Side-chain chemistry at the interface of a minibinder and a cupin domain

A protein surface that mixes aromatic rings with charged groups poses a double problem: a partner must cover the rings without stranding the charges away from water. Such a surface, formed largely by strands, was presented by the target, an (S)-ureidoglycine aminohydrolase cupin domain-containing protein from unclassified Elusimicrobiota. All structures and binding effects described here were computed from models of the complex, and none was measured.

The target sequence was: MEIKVIKADKALVKELGMDSWPVWESPVTEFDWHYDDNETCLFLEGSVTVKNGASETAIEAGDIAVFPKGLACRWQVHKAVKKHYFFGPVAEKLAAR

The starting minibinder, of 63 residues, was: GEQEETEEELERIVQVAIELAQLLKEDGNDPEIKRALIRLIRRLREAGYMTEEVRELVNAFAP

A model of the two together, with the target as the first chain:
């Protein structure tokens, strides 16, 4: 399973209404997680490394990240995170990129 | 493995998970409380006890 990371584009963020999505925050920390649904995120602040098996994905402020349903991973938060999030079907424009 | 949980035991796990989530909301992101909550969510998932209430809890907490 693969985490998709792309650079946020102001027009795309506005088109998808990402800035109206609820906000999640975390201090520097580390934990395991399992995604029960797809989650699309717009990272506003912070940086993380997400490990799934042998793969590592770096995500930082200014990124859009898509976490697929069924993903089992370990989060390492390096700088306190603030992000918008959405659970459910991945927007077609994000899936195409 | 663990003995199969009864519905009563699963409901008790849900109540504890709600209490832990409330503590995290009030006291930031205590890593021990966060790990305990993640473990309880895993137990509920493995038991097939992902009710609407549990899913709402998970979505409000999920990274």
């Amino acid at each position: 399973m693969e985490i998709k990371v792309i650079k946020a584009d102001k027009a795309l963020v506005k088109e998808l209404g990402m800035d109206s999505w609820p906000v999640w925050e975390s201090p520097v920390t580390e934990f395991d997680w399992h995604y029960d649904d797809n989650e699309t995120c717009l990272f506003l602040e912070g940086s993380v490394t997400v490990k799934n098996g042998a793969s590592e994905t770096a995500i930082e402020a200014g990124d859009i990240a898509v976490f697929p349903k069924g993903l089992a991973c370990r989060w390492q938060v390096h700088k306190a995170v603030k992000k918008h999030y959405f659970f459910g079907p991945v927007a077609e424009k994000l899936a195409a990129r | 493995g663990e003995q199969e949980e009864t519905e009563e035991e699963l409901e008790r796990i849900v109540q504890v998970a709600i209490e832990l989530a409330q503590l995290l909301k009030e006291d930031g992101n205590d890593p021990e409380i966060k790990r305990a909550l993640i473990r309880l969510i895993r137990r509920l998932r493995e038991a097939g006890y992902m009710t609407e209430e549990v899913r709402e809890l998970v979505n409000a907490f999920a990274p």

The binder met the target mainly through its second and third helices and its C-terminal tail. Each candidate was made from the best design then available, called the template, and compared with it.

The first candidate carried A60Y, in the third helix, where alanine only grazed target W24 and Y85. For binding to the target, the mutation was predicted to be detrimental. No reliable pose emerged, perhaps because a large ring was hard to accommodate there, and the template was retained.

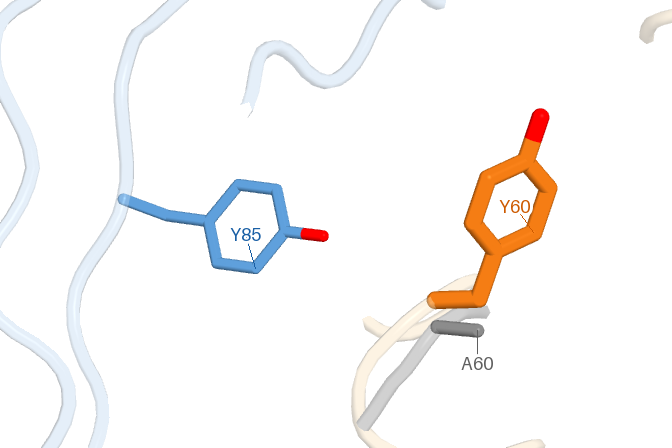
A60Y laid onto the template's pose near target Y85, with the old side chain in gray, the new one in orange and target residues in blue. Here and below, any dashes link polar atoms that lie close in one sampled model; the text follows the consensus of the predictions, so the two can differ.

K34L and I38L were introduced together in the second helix. The lysine had rested against target F31, and the isoleucine against F31 and W33. The pair likely favored complex formation and became the template. L34 lay against target S26, L38 kept both aromatic partners, and binder R35 gained a hydrogen bond to the backbone of target E30, although some packing was lost elsewhere. Removing a charge beside an aromatic ring may have helped, but neither mutation was tested alone.

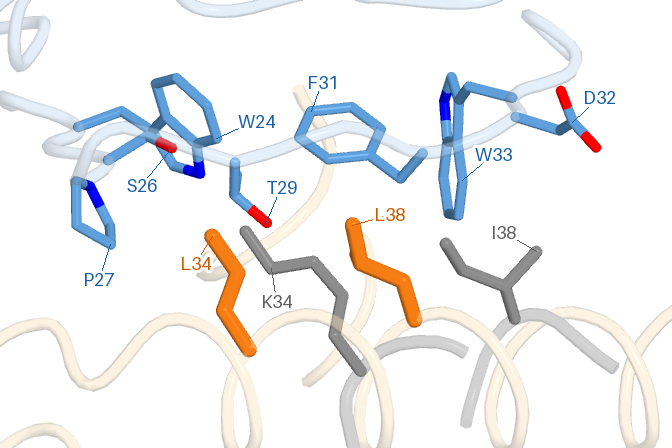
K34L and I38L, with target residues including S26, F31 and W33.

R45Q altered a second-helix arginine that lay against target W33 and D36, formed a salt bridge with D36 and hydrogen-bonded to the backbone of H34. The predicted affinity trailed that of the template by a wide margin, and the mutation was discarded. The complex could not be modelled with confidence. Glutamine can donate hydrogen bonds but is shorter and uncharged, so the loss of the salt bridge was a plausible cause.

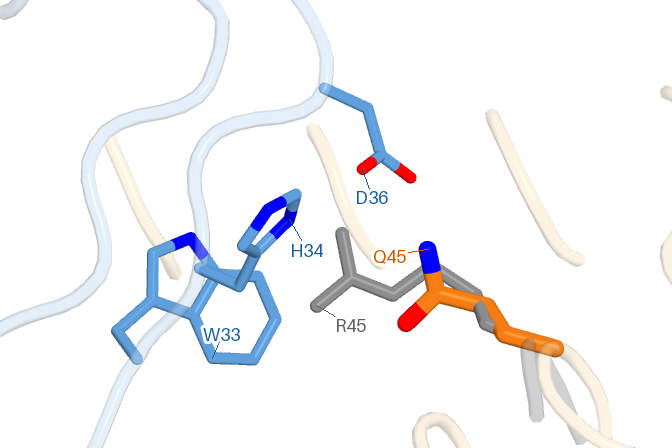
R45Q laid onto the template's pose beside target W33, H34 and D36.

L38Y came next, at the leucine that covered target F31 and W33. Relative to the template, the predicted affinity was raised, and the tyrosine was carried forward. Y38 preserved both contacts and added a hydrogen bond to target W24. Its ring probably suited the aromatic surroundings, while its hydroxyl supplied a polar interaction unavailable to leucine.

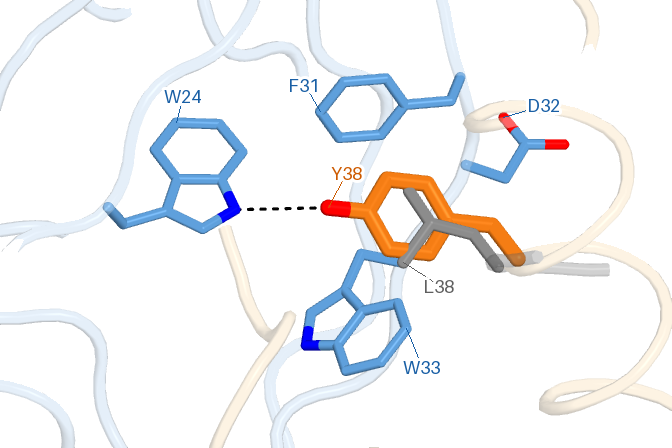
L38Y among target W24, F31, D32 and W33.

L34M replaced a leucine that by then only skimmed target S26, P27 and T29. The outcome was a predicted gain in binding, and this candidate became the template. M34 settled against S26 and P27, although binder N29 lost its contact with P27. The longer, unbranched side chain presumably reached a surface that leucine fitted poorly.

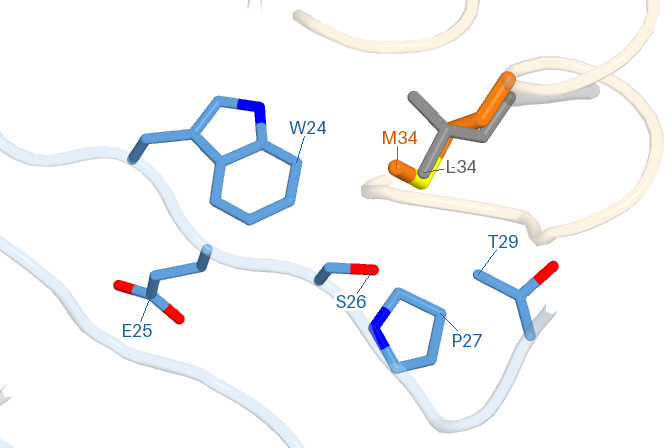
L34M beside the target segment that includes W24, S26, P27 and T29.

P31A, in the second helix, was combined with N59R, in the third. The proline had lain against target P27 and the asparagine against F87. When both were introduced, modelled binding improved, and both were kept. A31 made only glancing contact with target P27, V28 and T29, R59 stayed on F87, and binder N29 came to rest on target E25. Alanine may have relaxed the start of the helix, or arginine may have covered the ring better; their contributions could not be separated.

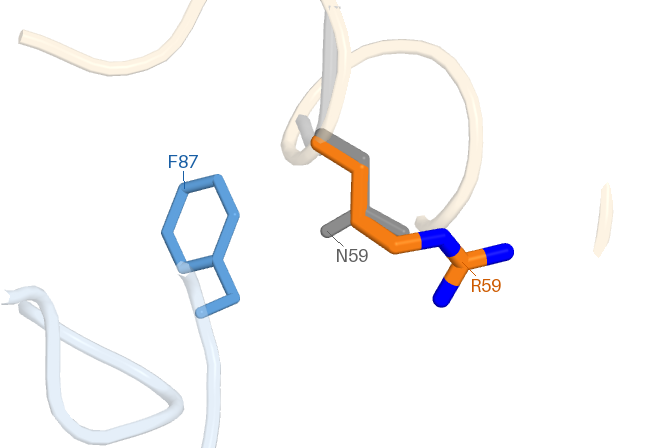
N59R beside target F87.

R42K exchanged one basic residue for another at a second-helix position that formed a salt bridge with target D32. For binding to the target, the mutation was predicted to be essentially neutral, and the template kept its arginine. K42 formed the same bridge, suggesting that either positive group could serve.

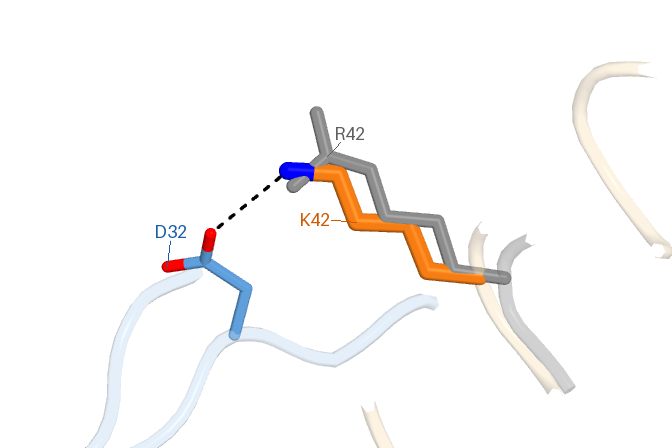
R42K opposite target D32.

F61Y and P63T changed the C-terminal end. The backbone of F61 had hydrogen-bonded to target W24, while P63 nestled among W24, F31, W33 and W75 and made a backbone hydrogen bond to Y35. The pair likely disfavored complex formation strongly and was rejected. No dependable pose was obtained. Threonine may have been a poor substitute for a rigid, nonpolar ring in this aromatic cluster, though the added hydroxyl at position 61 could also have been responsible.

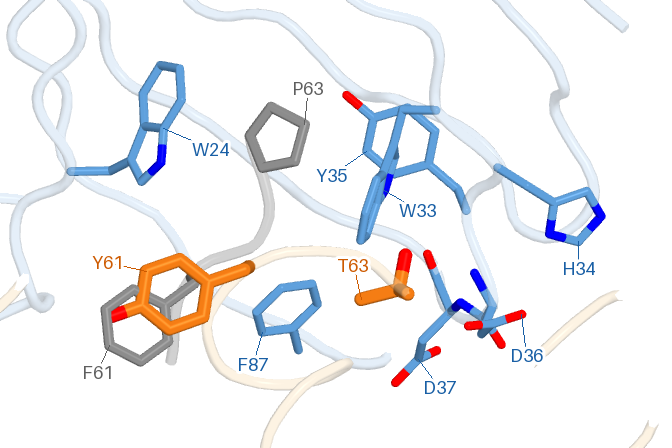
F61Y and P63T laid onto the template's pose, with target residues including W24, W33, Y35 and F87.

Y38R replaced the tyrosine that hydrogen-bonded to target W24 and covered F31 and W33. The computed affinity fell far below that of the template, so tyrosine remained. The candidate had no trustworthy placement on the target. Although arginine can stack on aromatic rings, this site had accepted isoleucine, leucine and tyrosine, and burying a charge there was probably costly.

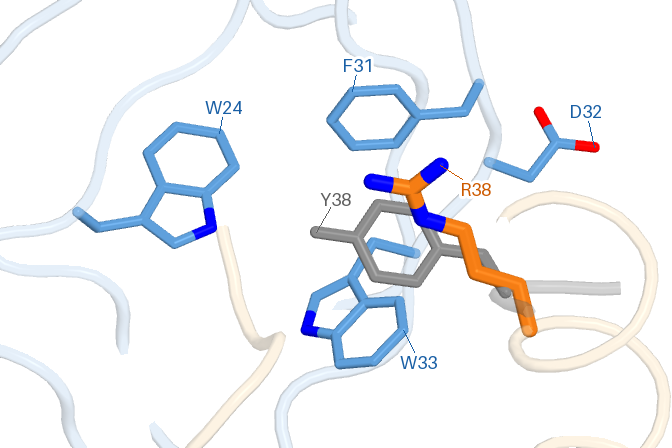
Y38R with target W24, F31, D32 and W33.

A31L and R59Y were then examined. The alanine had brushed target P27, V28 and T29, and the arginine had lain on F87. Predicted affinity was sharply lowered, and neither mutation was kept. L31 pressed against P27 and T29, while Y59 stayed on F87 and hydrogen-bonded to target D37 and, through the backbone, Y85. However, binder N29 lost its hold on target E25, and binder M34 exchanged W24 for F31. The bulkier residues may have shifted the binder, but the contacts did not clearly explain so large a loss.

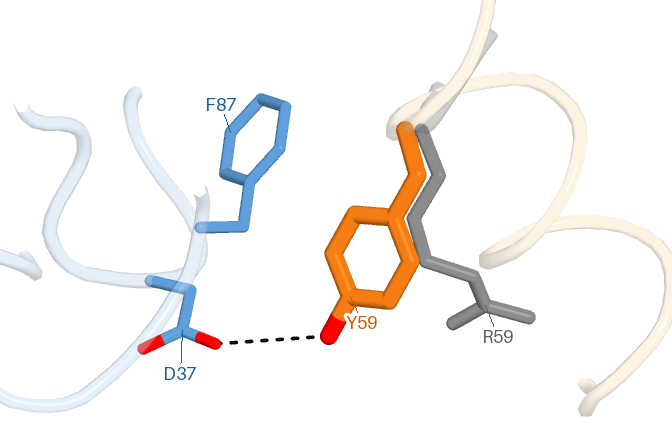
R59Y near target D37 and F87.

A60E was paired with A62G. A60 had scarcely reached target Y85, whereas A62, in the tail, lay against W33 and F87 and made a backbone hydrogen bond to W24. The result was a computed gain in binding, and the pair entered the template. E60 remained peripheral, G62 kept only the hydrogen bond, and binder P63 lost its backbone bond to target Y35. These contacts did not account for the gain; glycine may have let the tail adopt a less strained conformation.

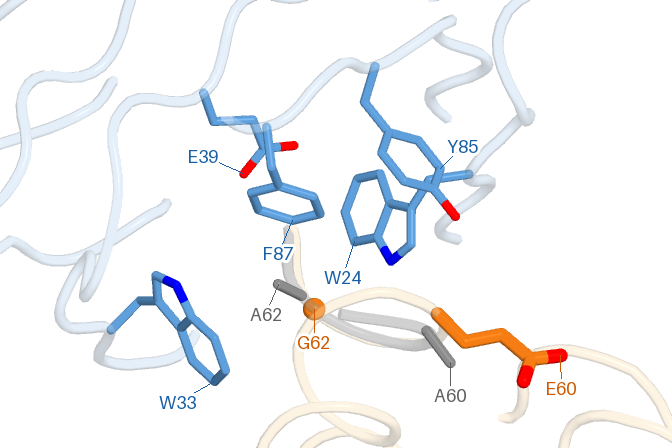
A60E and A62G, with target residues including W24, W33, Y85 and F87.

R42V and R45V replaced two arginines of the second helix. R42 had been paired with target D32, while R45 was paired with D36 and rested on H34. With these mutations, predicted binding was greatly weakened, and the template stood. No convincing pose was found. Valine could neither reach nor neutralize the aspartates, and its branched side chain also suits a helix poorly.

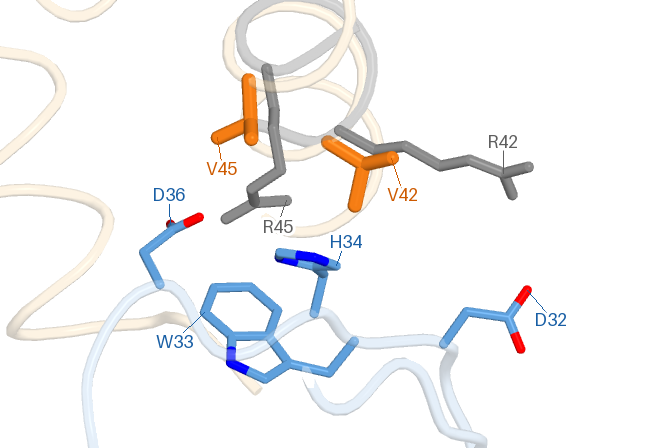
R42V and R45V laid onto the template's pose near target D32, W33, H34 and D36.

Another candidate combined R45V, at the arginine that engaged target H34 and D36, with V54I, at a third-helix position with no persistent target contact. The combination was predicted to be highly detrimental to binding and was set aside. Again the pose was unresolved. Since R42 was intact, suspicion fell on position 45, although an effect of isoleucine on the binder's own packing was not excluded.

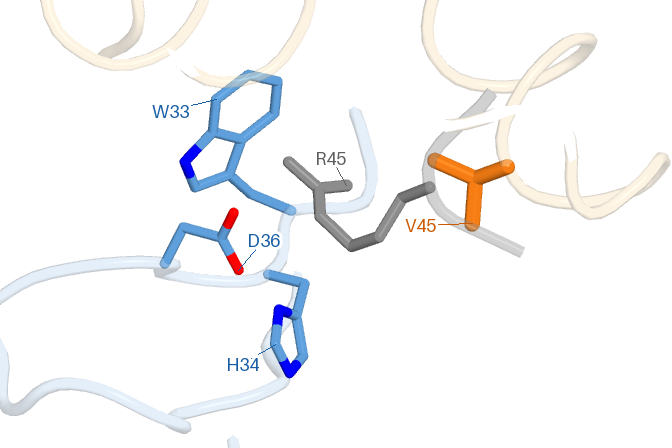
R45V with target W33, H34 and D36.

R35Y was tested with F61L. R35 had hydrogen-bonded to the backbone of target E30 while lying near the like charge of R74, and F61 had bonded through its backbone to W24. The pair likely disfavored complex formation and was not adopted. Y35 made only marginal contact with target E30 and F31, L61 kept the backbone bond, and binder E60 gained one to target Y85. Losing the bond to E30 may have outweighed any relief of repulsion, or the smaller leucine may have supported the fold less well.

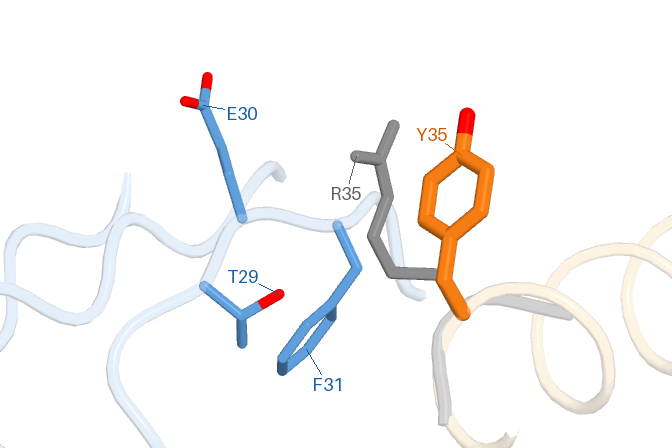
R35Y beside target T29, E30 and F31.

M34Q and V58Y altered a methionine that spanned target W24, S26, P27 and F31 and a third-helix valine that touched W33. The expected affinity trailed the template's by a large margin, and both were dropped. Q34 offered only a hydrogen bond to S26. Y58 spread across target W33, Y35, D36 and F87 and bonded to the backbone of H34 and D36, but binder R45 lost its salt bridge and R35 its bond to E30. The tyrosine may have displaced R45, while glutamine probably gave up useful nonpolar packing.

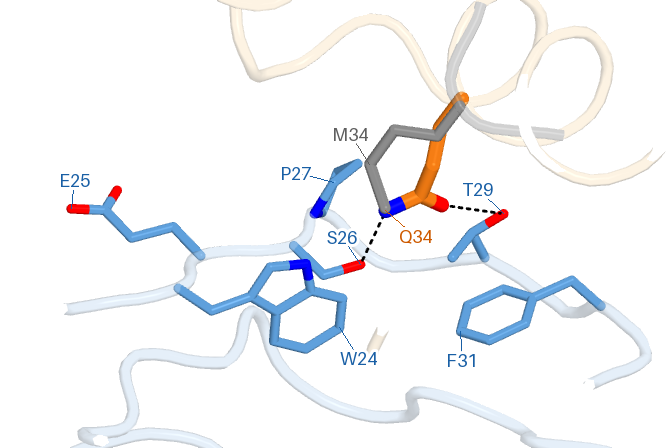
M34Q with target residues including W24, S26, P27 and F31.

R45V was also made alone, at the arginine that rested on target H34 and paired with D36. Relative to the template, predicted affinity was greatly lowered, and the arginine was retained. No reliable pose was obtained. This mutation was therefore sufficient to explain the losses in both earlier pairs containing it, and the similar result with glutamine pointed to the charge and reach of arginine.

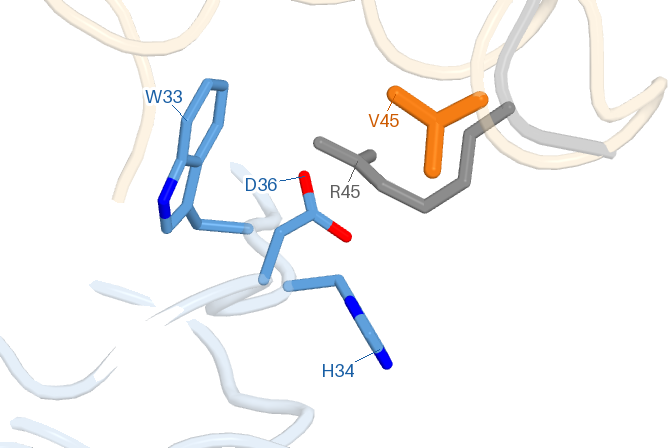
R45V laid onto the template's pose beside target W33, H34 and D36.

The best design was thus the template established by A60E and A62G, which also carried P31A, K34M, I38Y and N59R relative to the start. Its interface was modelled with confidence, and its predicted binding far exceeded that of the starting design.

Its sequence was: GEQEETEEELERIVQVAIELAQLLKEDGNDAEIMRALYRLIRRLREAGYMTEEVRELVREFGP

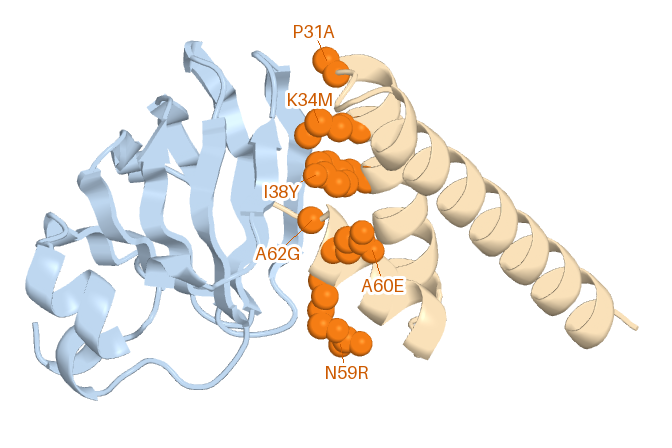
The whole final complex, with the target in pale blue, the binder in pale orange and side chains that differ from the start as orange spheres.

Overall, the predictions favored nonpolar coverage of target W24, F31 and W33, flanked by positive charges facing the aspartates. Tyrosine served best at binder position 38, combining packing with a hydrogen bond, and methionine at position 34, reaching toward target S26 and P27. Binder I41 and V58 covered W33, and P63 occupied the aromatic cluster, although none was varied alone. Arginine at position 45, opposite target D36, was the clearest requirement, whereas arginine or lysine sufficed at position 42, opposite D32. Backbone hydrogen bonds also came from binder residues 61 and 62 to target W24, and linked R35 to target E30.

The predictions argued against glutamine or valine at position 45, arginine at 38 and tyrosine at 60. Less certainly, since the evidence came from paired mutations, they argued against enlarging positions 31 and 58, making 34 polar, placing tyrosine at 35 or 59, or replacing F61 or P63. Added contacts were not in themselves favored when established ones were lost in exchange.